Fitting a nanobody to a DUF3489 domain-containing protein

The site on this target, a DUF3489 domain-containing protein, sets helical residues beside strand residues and mixes greasy side chains with polar and charged ones. A binder has to cover the nonpolar surface while compensating any polar group it cuts off from water.

The target sequence, possibly a single domain of the protein, is: MPPRNPTQDELLALLDKLPCGGTAQELVTGLACSGTKLKQLLVPLIVAGEVFSEPIRHPATGKPTNVFKRKRND

The starting binder is a 116-residue nanobody: EVQLVESGGGLVQAGGSLGLSCSASGLISDFIDRGWYRQAPGKQREFVARINLNGRIYYADTVKGRFTISRDNAKNTVYLQMNSLKPEDTAVYYCSSLDYDLRVYWGQGTLVTVSS

Predicted complex (target, then binder):
Amino acid sequence: MPPRNPTQDELLALLDKLPCGGTAQELVTGLACSGTKLKQLLVPLIVAGEVFSEPIRHPATGKPTNVFKRKRND
Amino acid sequence: EVQLVESGGGLVQAGGSLGLSCSASGLISDFIDRGWYRQAPGKQREFVARINLNGRIYYADTVKGRFTISRDNAKNTVYLQMNSLKPEDTAVYYCSSLDYDLRVYWGQGTLVTVSS
């Protein structure tokens, strides 16, 4: 069962539905794609400033993790 | 593994300046995003400044015009120059970095205390 091949526009549309952002695992699940495909879509958007990575401490584990959000005023 | 180490914290009087640095060590990959966060006692950690791989820079509104983020890629180091410091800037300052595998790294933090 091959993963889907979503576009950057589909990723941005998903992020628009996630005001608190999503982890990489949540985005992989929402787009039904591979982690490799997600990185291919996300990295250029982060570098371009269209998507932010926000480092957080995971509430359940305390370990460092990050959420990805569409551009905002910070 | 990759380790981030902050330095440069200390006690400074209001209106003063202080420079922070954050060095990365270990098995190094390029970082696509590097930044500074701070946490005052009893408050949530807040964003301070970020620099992306392309050199794009973002600041929190509360520090714009007073703080400057920069980097030296040859030394794997990111800097935060803090000018016109206020008592409200008192916090533990943390650096963070994001690599191409979307892994996030944090430093241990460095304390900055601004007295009135």
């Amino acid at each position: 069962m091959p993963p889907r091949n979503p576009t950057q526009d589909e990723l941005l549309a998903l992020l628009d539905k996630l005001p608190c952002g999503g982890t990489a695992q949540e985005l992989v699940t929402g787009l039904a794609c591979s982690g490799t495909k997600l990185k291919q879509l996300l990295v250029p958007l982060i570098v371009a400033g269209e998507v932010f990575s926000e480092p957080i401490r995971h509430p359940a584990t305390g370990k460092p993790t990050n959420v990805f959000k569409r551009k905002r005023n910070d | 593994e990759v380790q981030l180490v902050e330095s440069g914290g200390g006690l400074v009087q209001a209106g003063g300046s202080l420079g922070l640095s954050c060095s990365a060590s270990g098995l190094i990959s390029d970082f696509i995003d590097r930044g500074w966060y701070r946490q005052a006692p009893g408050k949530q950690r807040e964003f301070v400044a970020r620099i992306n791989l392309n050199g794009r820079i973002y600041y929190a509104d509360t520090v714009k015009g007073r703080f400057t983020i920069s980097r030296d890629n040859a030394k794997n180091t990111v800097y935060l120059q803090m000018n016109s410091l206020k008592p409200e800037d008192t916090a533990v300052y943390y650096c963070s970095s994001l690599d191409y595998d979307l892994r996030v790294y944090w430093g241990q933090g460095t304390l900055v205390t601004v007295s009135s």

Numbering runs sequentially along each chain and follows no antibody scheme. All structures and binding effects here are model predictions, not experimental findings.

In the starting model, binder Ile32, Leu53, Leu98, Tyr100 and Leu102 cover a helical patch that includes target Leu42, Val43, Ile46 and Val47, while framework residues Tyr37 and Trp106 meet target Pro55. Each candidate carries script-chosen mutations made on the template, meaning the best design so far.

The first candidate, Y59L with D101Y, is a large predicted regression from the template. Binder Asp101 in CDR3 forms a salt bridge with target Lys39, whereas Tyr59 in CDR2 has no consistent partner. The mutant cannot be placed reliably, so blaming the lost charge is only an inference.

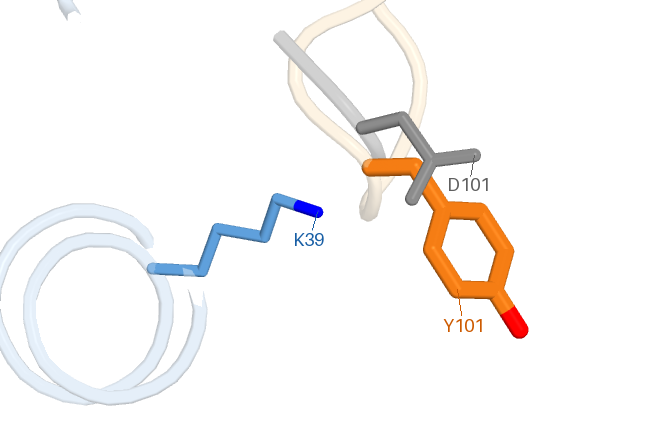
Binder mutation D101Y is shown near target Lys39, with the old side chain gray, the new one orange and the target blue. Only one of the repeated predictions is pictured each time, with dashes for its possible hydrogen bonds; some don't hold up in repeat predictions, and the text doesn't count them.

Owing to R50L, N52I and V104N, the complex is predicted to weaken. In the template, binder Arg50 lies against target Phe52, binder Asn52 hydrogen-bonds to the backbone of target Ile46, and binder Val104 touches target Pro55 and Pro64 through Asn66. Isoleucine cannot make that side-chain hydrogen bond, but without a dependable mutant structure the cause stays open.

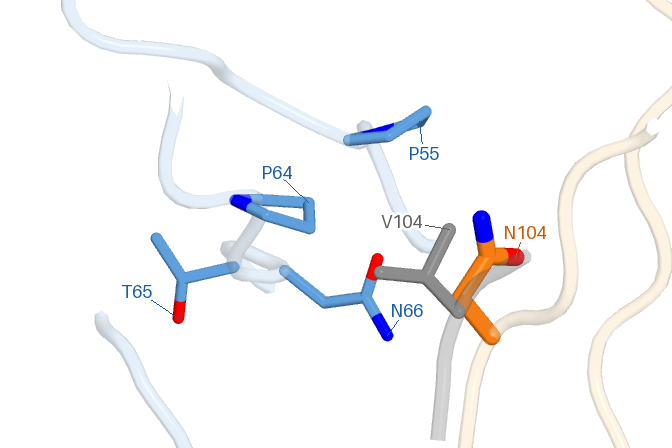
Binder mutation V104N is shown with target Pro55, Pro64, Thr65 and Asn66.

Carrying S96R and L98I in CDR3, the nanobody is expected to bind far more weakly than the template. Binder Ser96 sits against target Pro55, and binder Leu98 against target Ile46 and Phe68. No convincing arrangement emerges for the mutant; arginine may be too bulky, or isoleucine may branch in the wrong place.

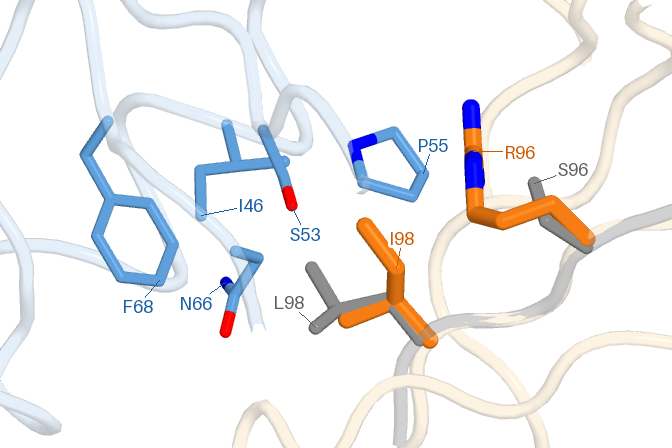
Binder mutations L98I and S96R are overlaid on the template's pose, near target Ile46, Pro55 and Phe68.

My read on Y58K, Y100H and L102Q is a large loss in predicted affinity. Binder Tyr58 only grazes the target, but binder Tyr100 covers target Val43, and binder Leu102 meets target Lys39, Leu42 and Phe68. The new contacts are uncertain, though more polar side chains would plausibly suit this greasy patch less well.

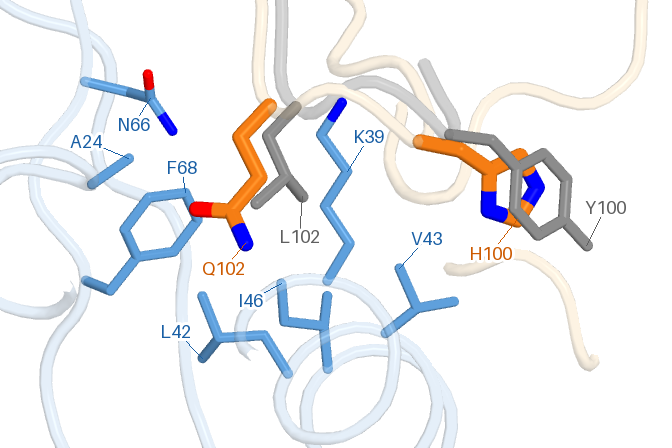
Binder mutations L102Q and Y100H are overlaid on the template's pose, near target Lys39, Leu42, Val43 and Phe68.

With D33Y and V104K, the prediction is a steep decline from the template. Binder Asp33 in CDR1 originally touches target Ile46, and binder Val104 lies by target Pro55. Both replacements are larger and make the binder more positive, but the model settles on no geometry that could show whether size or charge matters.

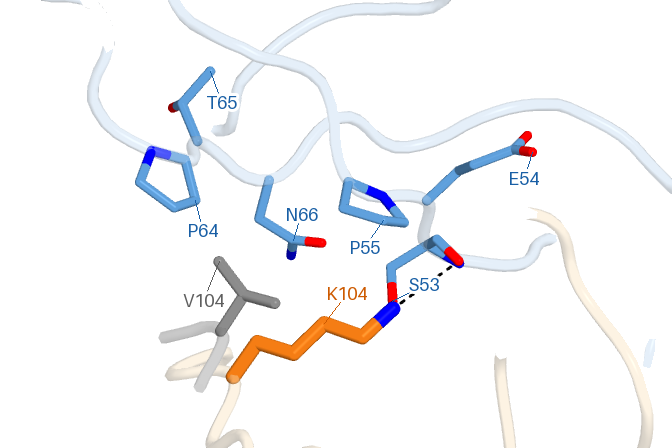
Binder mutation V104K is shown with target Ser53, Glu54, Pro55 and Asn66.

Through I32A, N52Q and V104L, the modelled complex weakens greatly. Binder Ile32 normally covers target Val43 and Ile46, which alanine would struggle to reach. The other mutations lengthen binder side chains already in contact with the target, so crowding is also possible, although the mutant's position is unresolved.

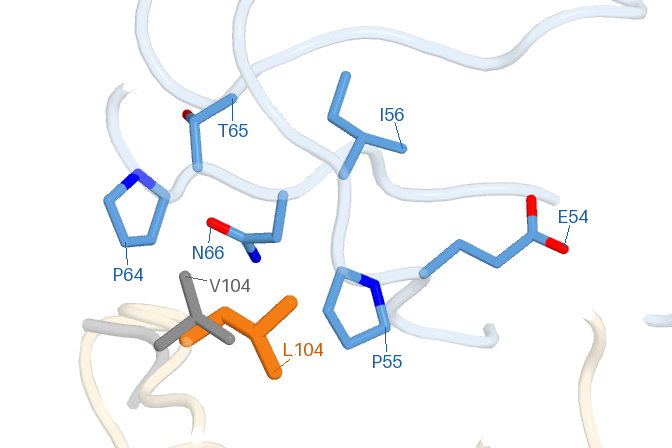
Binder mutation V104L is overlaid on the template's pose, near target Pro55, Pro64, Thr65 and Asn66.

Bearing N54F and Y59W in CDR2, the nanobody is predicted to be a weaker binder than the template. Binder Asn54 rests on target Val47, while binder Tyr59 makes no lasting contact. An aromatic ring beside valine is chemically reasonable, and with no trustworthy placement of the mutant, the contacts do not explain the loss.

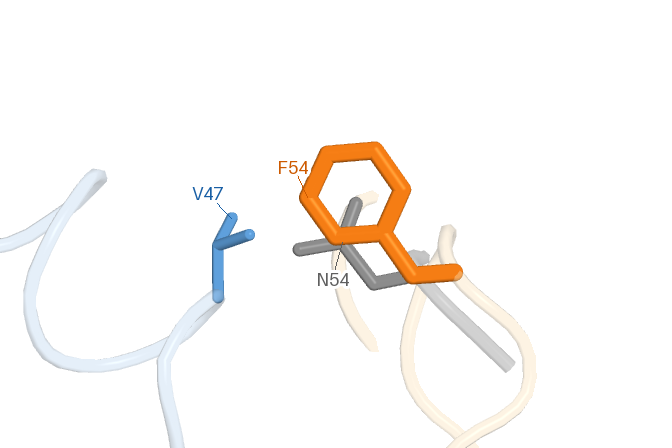
Binder mutation N54F is shown beside target Val47.

For N52D with R56K, I read the prediction as a large drop in affinity. Binder Asn52 and Arg56 hydrogen-bond to the target backbone at Ile46 and Ala48, respectively. Aspartate cannot donate to a carbonyl, and lysine lacks arginine's reach. Either could matter, but the new geometry is too uncertain to say.

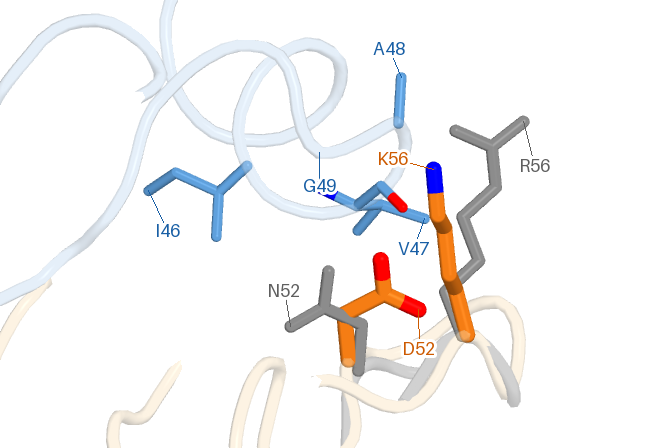
Binder mutations N52D and R56K are overlaid on the template's pose, beside target Ile46 through Gly49.

The candidate with D33E and V104E is a predicted improvement and becomes the template. Binder Glu33 keeps the contact with target Ile46, adds target Phe52 and hydrogen-bonds to the backbone of target Ser53. Binder Glu104 gives up target Pro64 and Thr65, stays against target Pro55 and Asn66, and hydrogen-bonds to target Ser53. Glutamate seems long enough to reach the strand's polar groups while still packing along the way, though neither mutation can be credited alone.

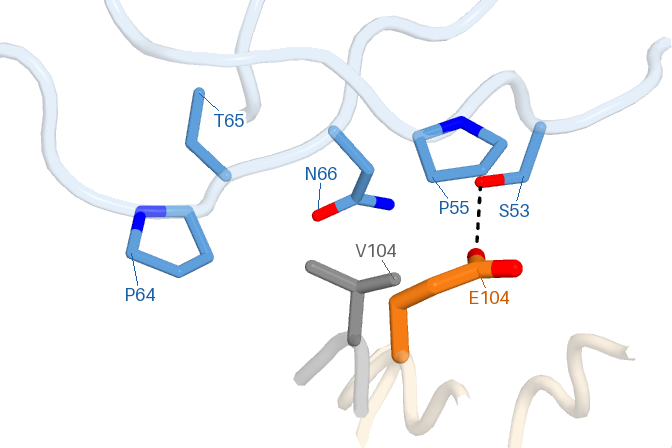
Binder mutation V104E is shown with target Ser53, Pro55, Pro64, Thr65 and Asn66.

Owing to I28V, N52S and N54S, the modelled complex strengthens, and all three are carried forward. Binder position 28 has no steady partner before or after. In the outgoing template, binder Asn52 and Asn54 both hydrogen-bond to the backbone of target Val47. The serines preserve these bonds, and binder Ser54 adds one from its own main chain, suggesting that smaller residues let CDR2 draw closer. Elsewhere, binder Arg56 gains contact with target Gly49 and binder Glu104 hydrogen-bonds to target Asn66, while binder Leu102 leaves target Leu42.

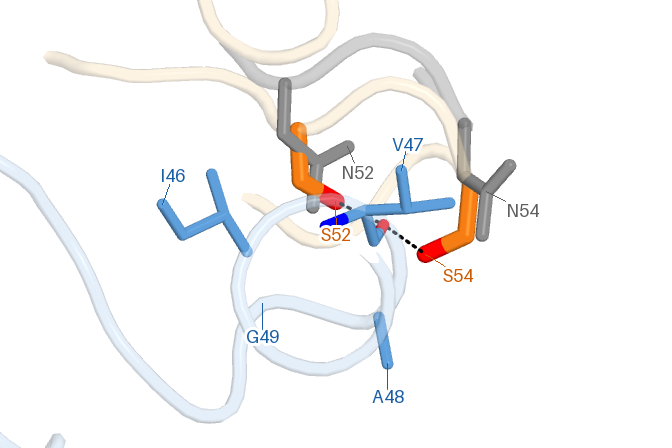
Binder mutations N52S and N54S are shown along target Ile46 through Gly49.

Carrying I57T and Y58D in CDR2, the nanobody is expected to bind more strongly, and this becomes the template. Binder Ile57 has no stable contact, whereas Thr57 hydrogen-bonds through its backbone to target Lys71. Binder Tyr58, by now lying against target Lys71 and Asp74, gives way to an aspartate that forms a salt bridge with the lysine. Charge pairing is a likely contributor, and binder Glu33 also gains a further hydrogen bond to target Ser53.

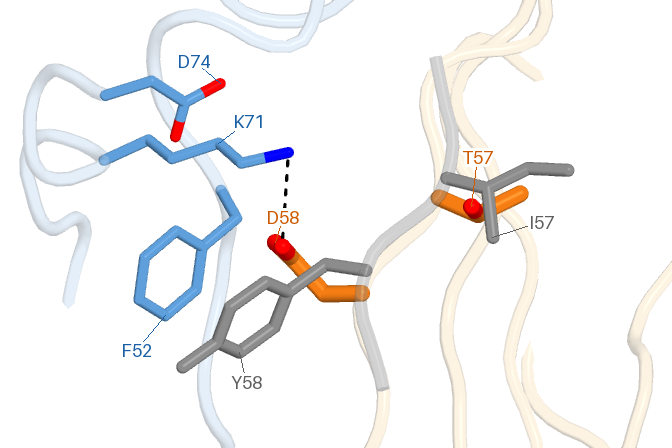
Binder mutations Y58D and I57T are shown with target Phe52, Lys71 and Asp74.

My reading of L53S with L98H is a large loss of computed affinity. Binder Leu53 leans on target Val47, which serine scarcely reaches. At binder position 98, histidine trades target Ile46 for a hydrogen bond to target Ser53. Binder Glu33 loses a bond to that same serine, and binder Ser54 loses its main-chain bond to target Val47. The new polar contact apparently cannot repay these losses.

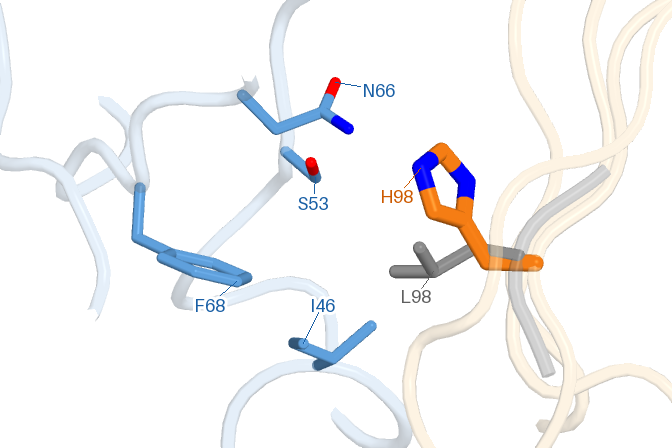
Binder mutation L98H is shown with target Ile46, Ser53, Asn66 and Phe68.

E33D with L98T comes out as a predicted step back from the template. Binder Asp33 still touches target Ile46 but loses target Phe52 and the hydrogen bonds to target Ser53, consistent with being a methylene too short. Binder Thr98 loses leucine's hold on target Ile46, and the salt bridge from binder Asp58 to target Lys71 also disappears, so the blame may be shared.

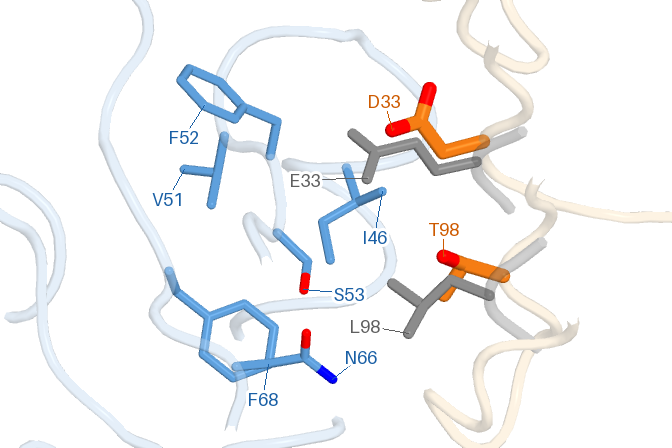
Binder mutations E33D and L98T are shown with target Ile46, Phe52, Ser53 and Phe68.

With T57S and L102F, the complex is predicted to hold about as before, and the template is retained. Binder Phe102 keeps leucine's contacts with target Lys39 and Phe68 and adds target Leu42 and Val43. However, binder Ser57 merely brushes target Lys71, without the hydrogen bond, and binder Glu33 slips off target Ile46. The gains and losses may cancel.

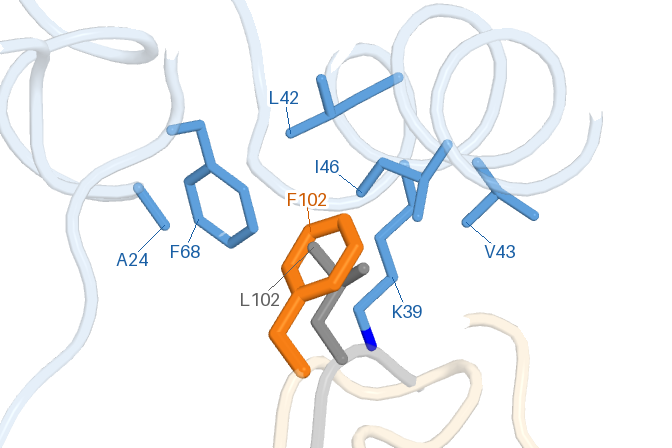
Binder mutation L102F is shown with target Lys39, Leu42, Val43 and Phe68.

Bearing L53V and S54P, the nanobody is predicted to be a far weaker binder than the template. Both new residues touch target Val47, but the hydrogen bonds from binder Ser54 to the backbone of target Val47 and Ala48 vanish, as does the one from binder Ser52. Proline has neither an amide hydrogen nor a hydroxyl, making it the likelier culprit. New bonds from binder Tyr37 and Arg56 to the target backbone do not appear to compensate.

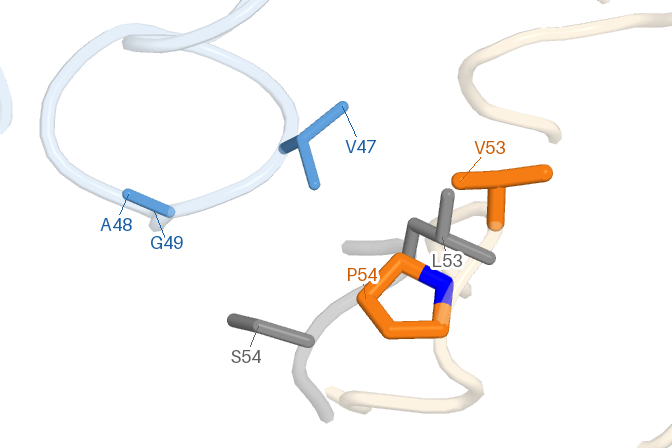
Binder mutations S54P and L53V are shown with target Val47, Ala48 and Gly49.

My read on L53S with L98D is a severe fall in predicted affinity. The mutations remove the binder leucines that cover target Val47 and Ile46. The mutant finds no reliable placement, but burying a carboxylate against isoleucine would presumably be costly.

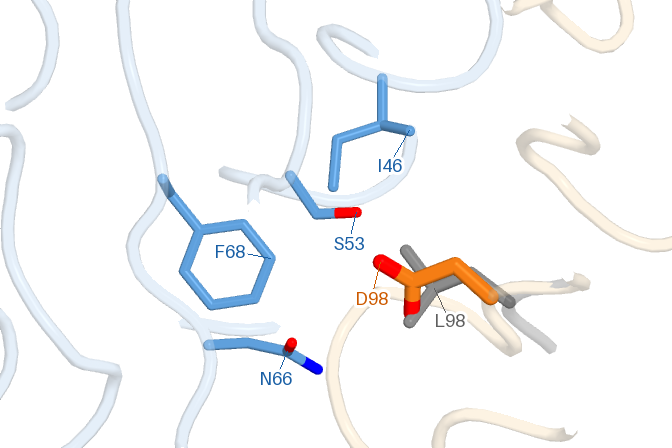
Binder mutation L98D is overlaid on the template's pose, near target Ile46, Ser53, Asn66 and Phe68.

The best design overall carries I28V, D33E, N52S, N54S, I57T, Y58D and V104E. It is predicted to bind far better than the start, with moderate confidence in the modelled interface.

Its sequence is: EVQLVESGGGLVQAGGSLGLSCSASGLVSDFIERGWYRQAPGKQREFVARISLSGRTDYADTVKGRFTISRDNAKNTVYLQMNSLKPEDTAVYYCSSLDYDLREYWGQGTLVTVSS

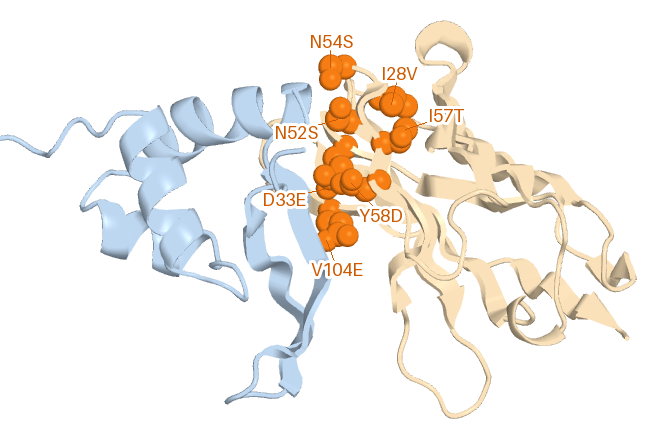
The whole final complex shows the target in pale blue and the binder in pale orange, with side chains that differ from the start as orange spheres.

The predictions favor a nonpolar core with well-placed polar groups around it. Binder Ile32, Leu53, Leu98 and Tyr100 cover target Val43, Ile46 and Val47, and binder Tyr37 and Trp106 meet target Pro55. Binder position 102, by target Phe68, appears to accept leucine or phenylalanine. Around that core, the models prefer glutamates at binder positions 33 and 104 to reach target Ser53 and Asn66, and serines at binder positions 52 and 54 to bond with the backbone around target Val47. Binder Asp58 and Asp101 pair with target Lys71 and Lys39, respectively, and the backbone of binder Thr57 also engages target Lys71.

Because mutations always come in groups here, each single-position preference is an inference. With that caution, the predictions argue against replacing binder Leu53 or Leu98, even with similar residues, against making the core smaller or more polar, and against proline or bulky side chains where CDR2 meets the target backbone.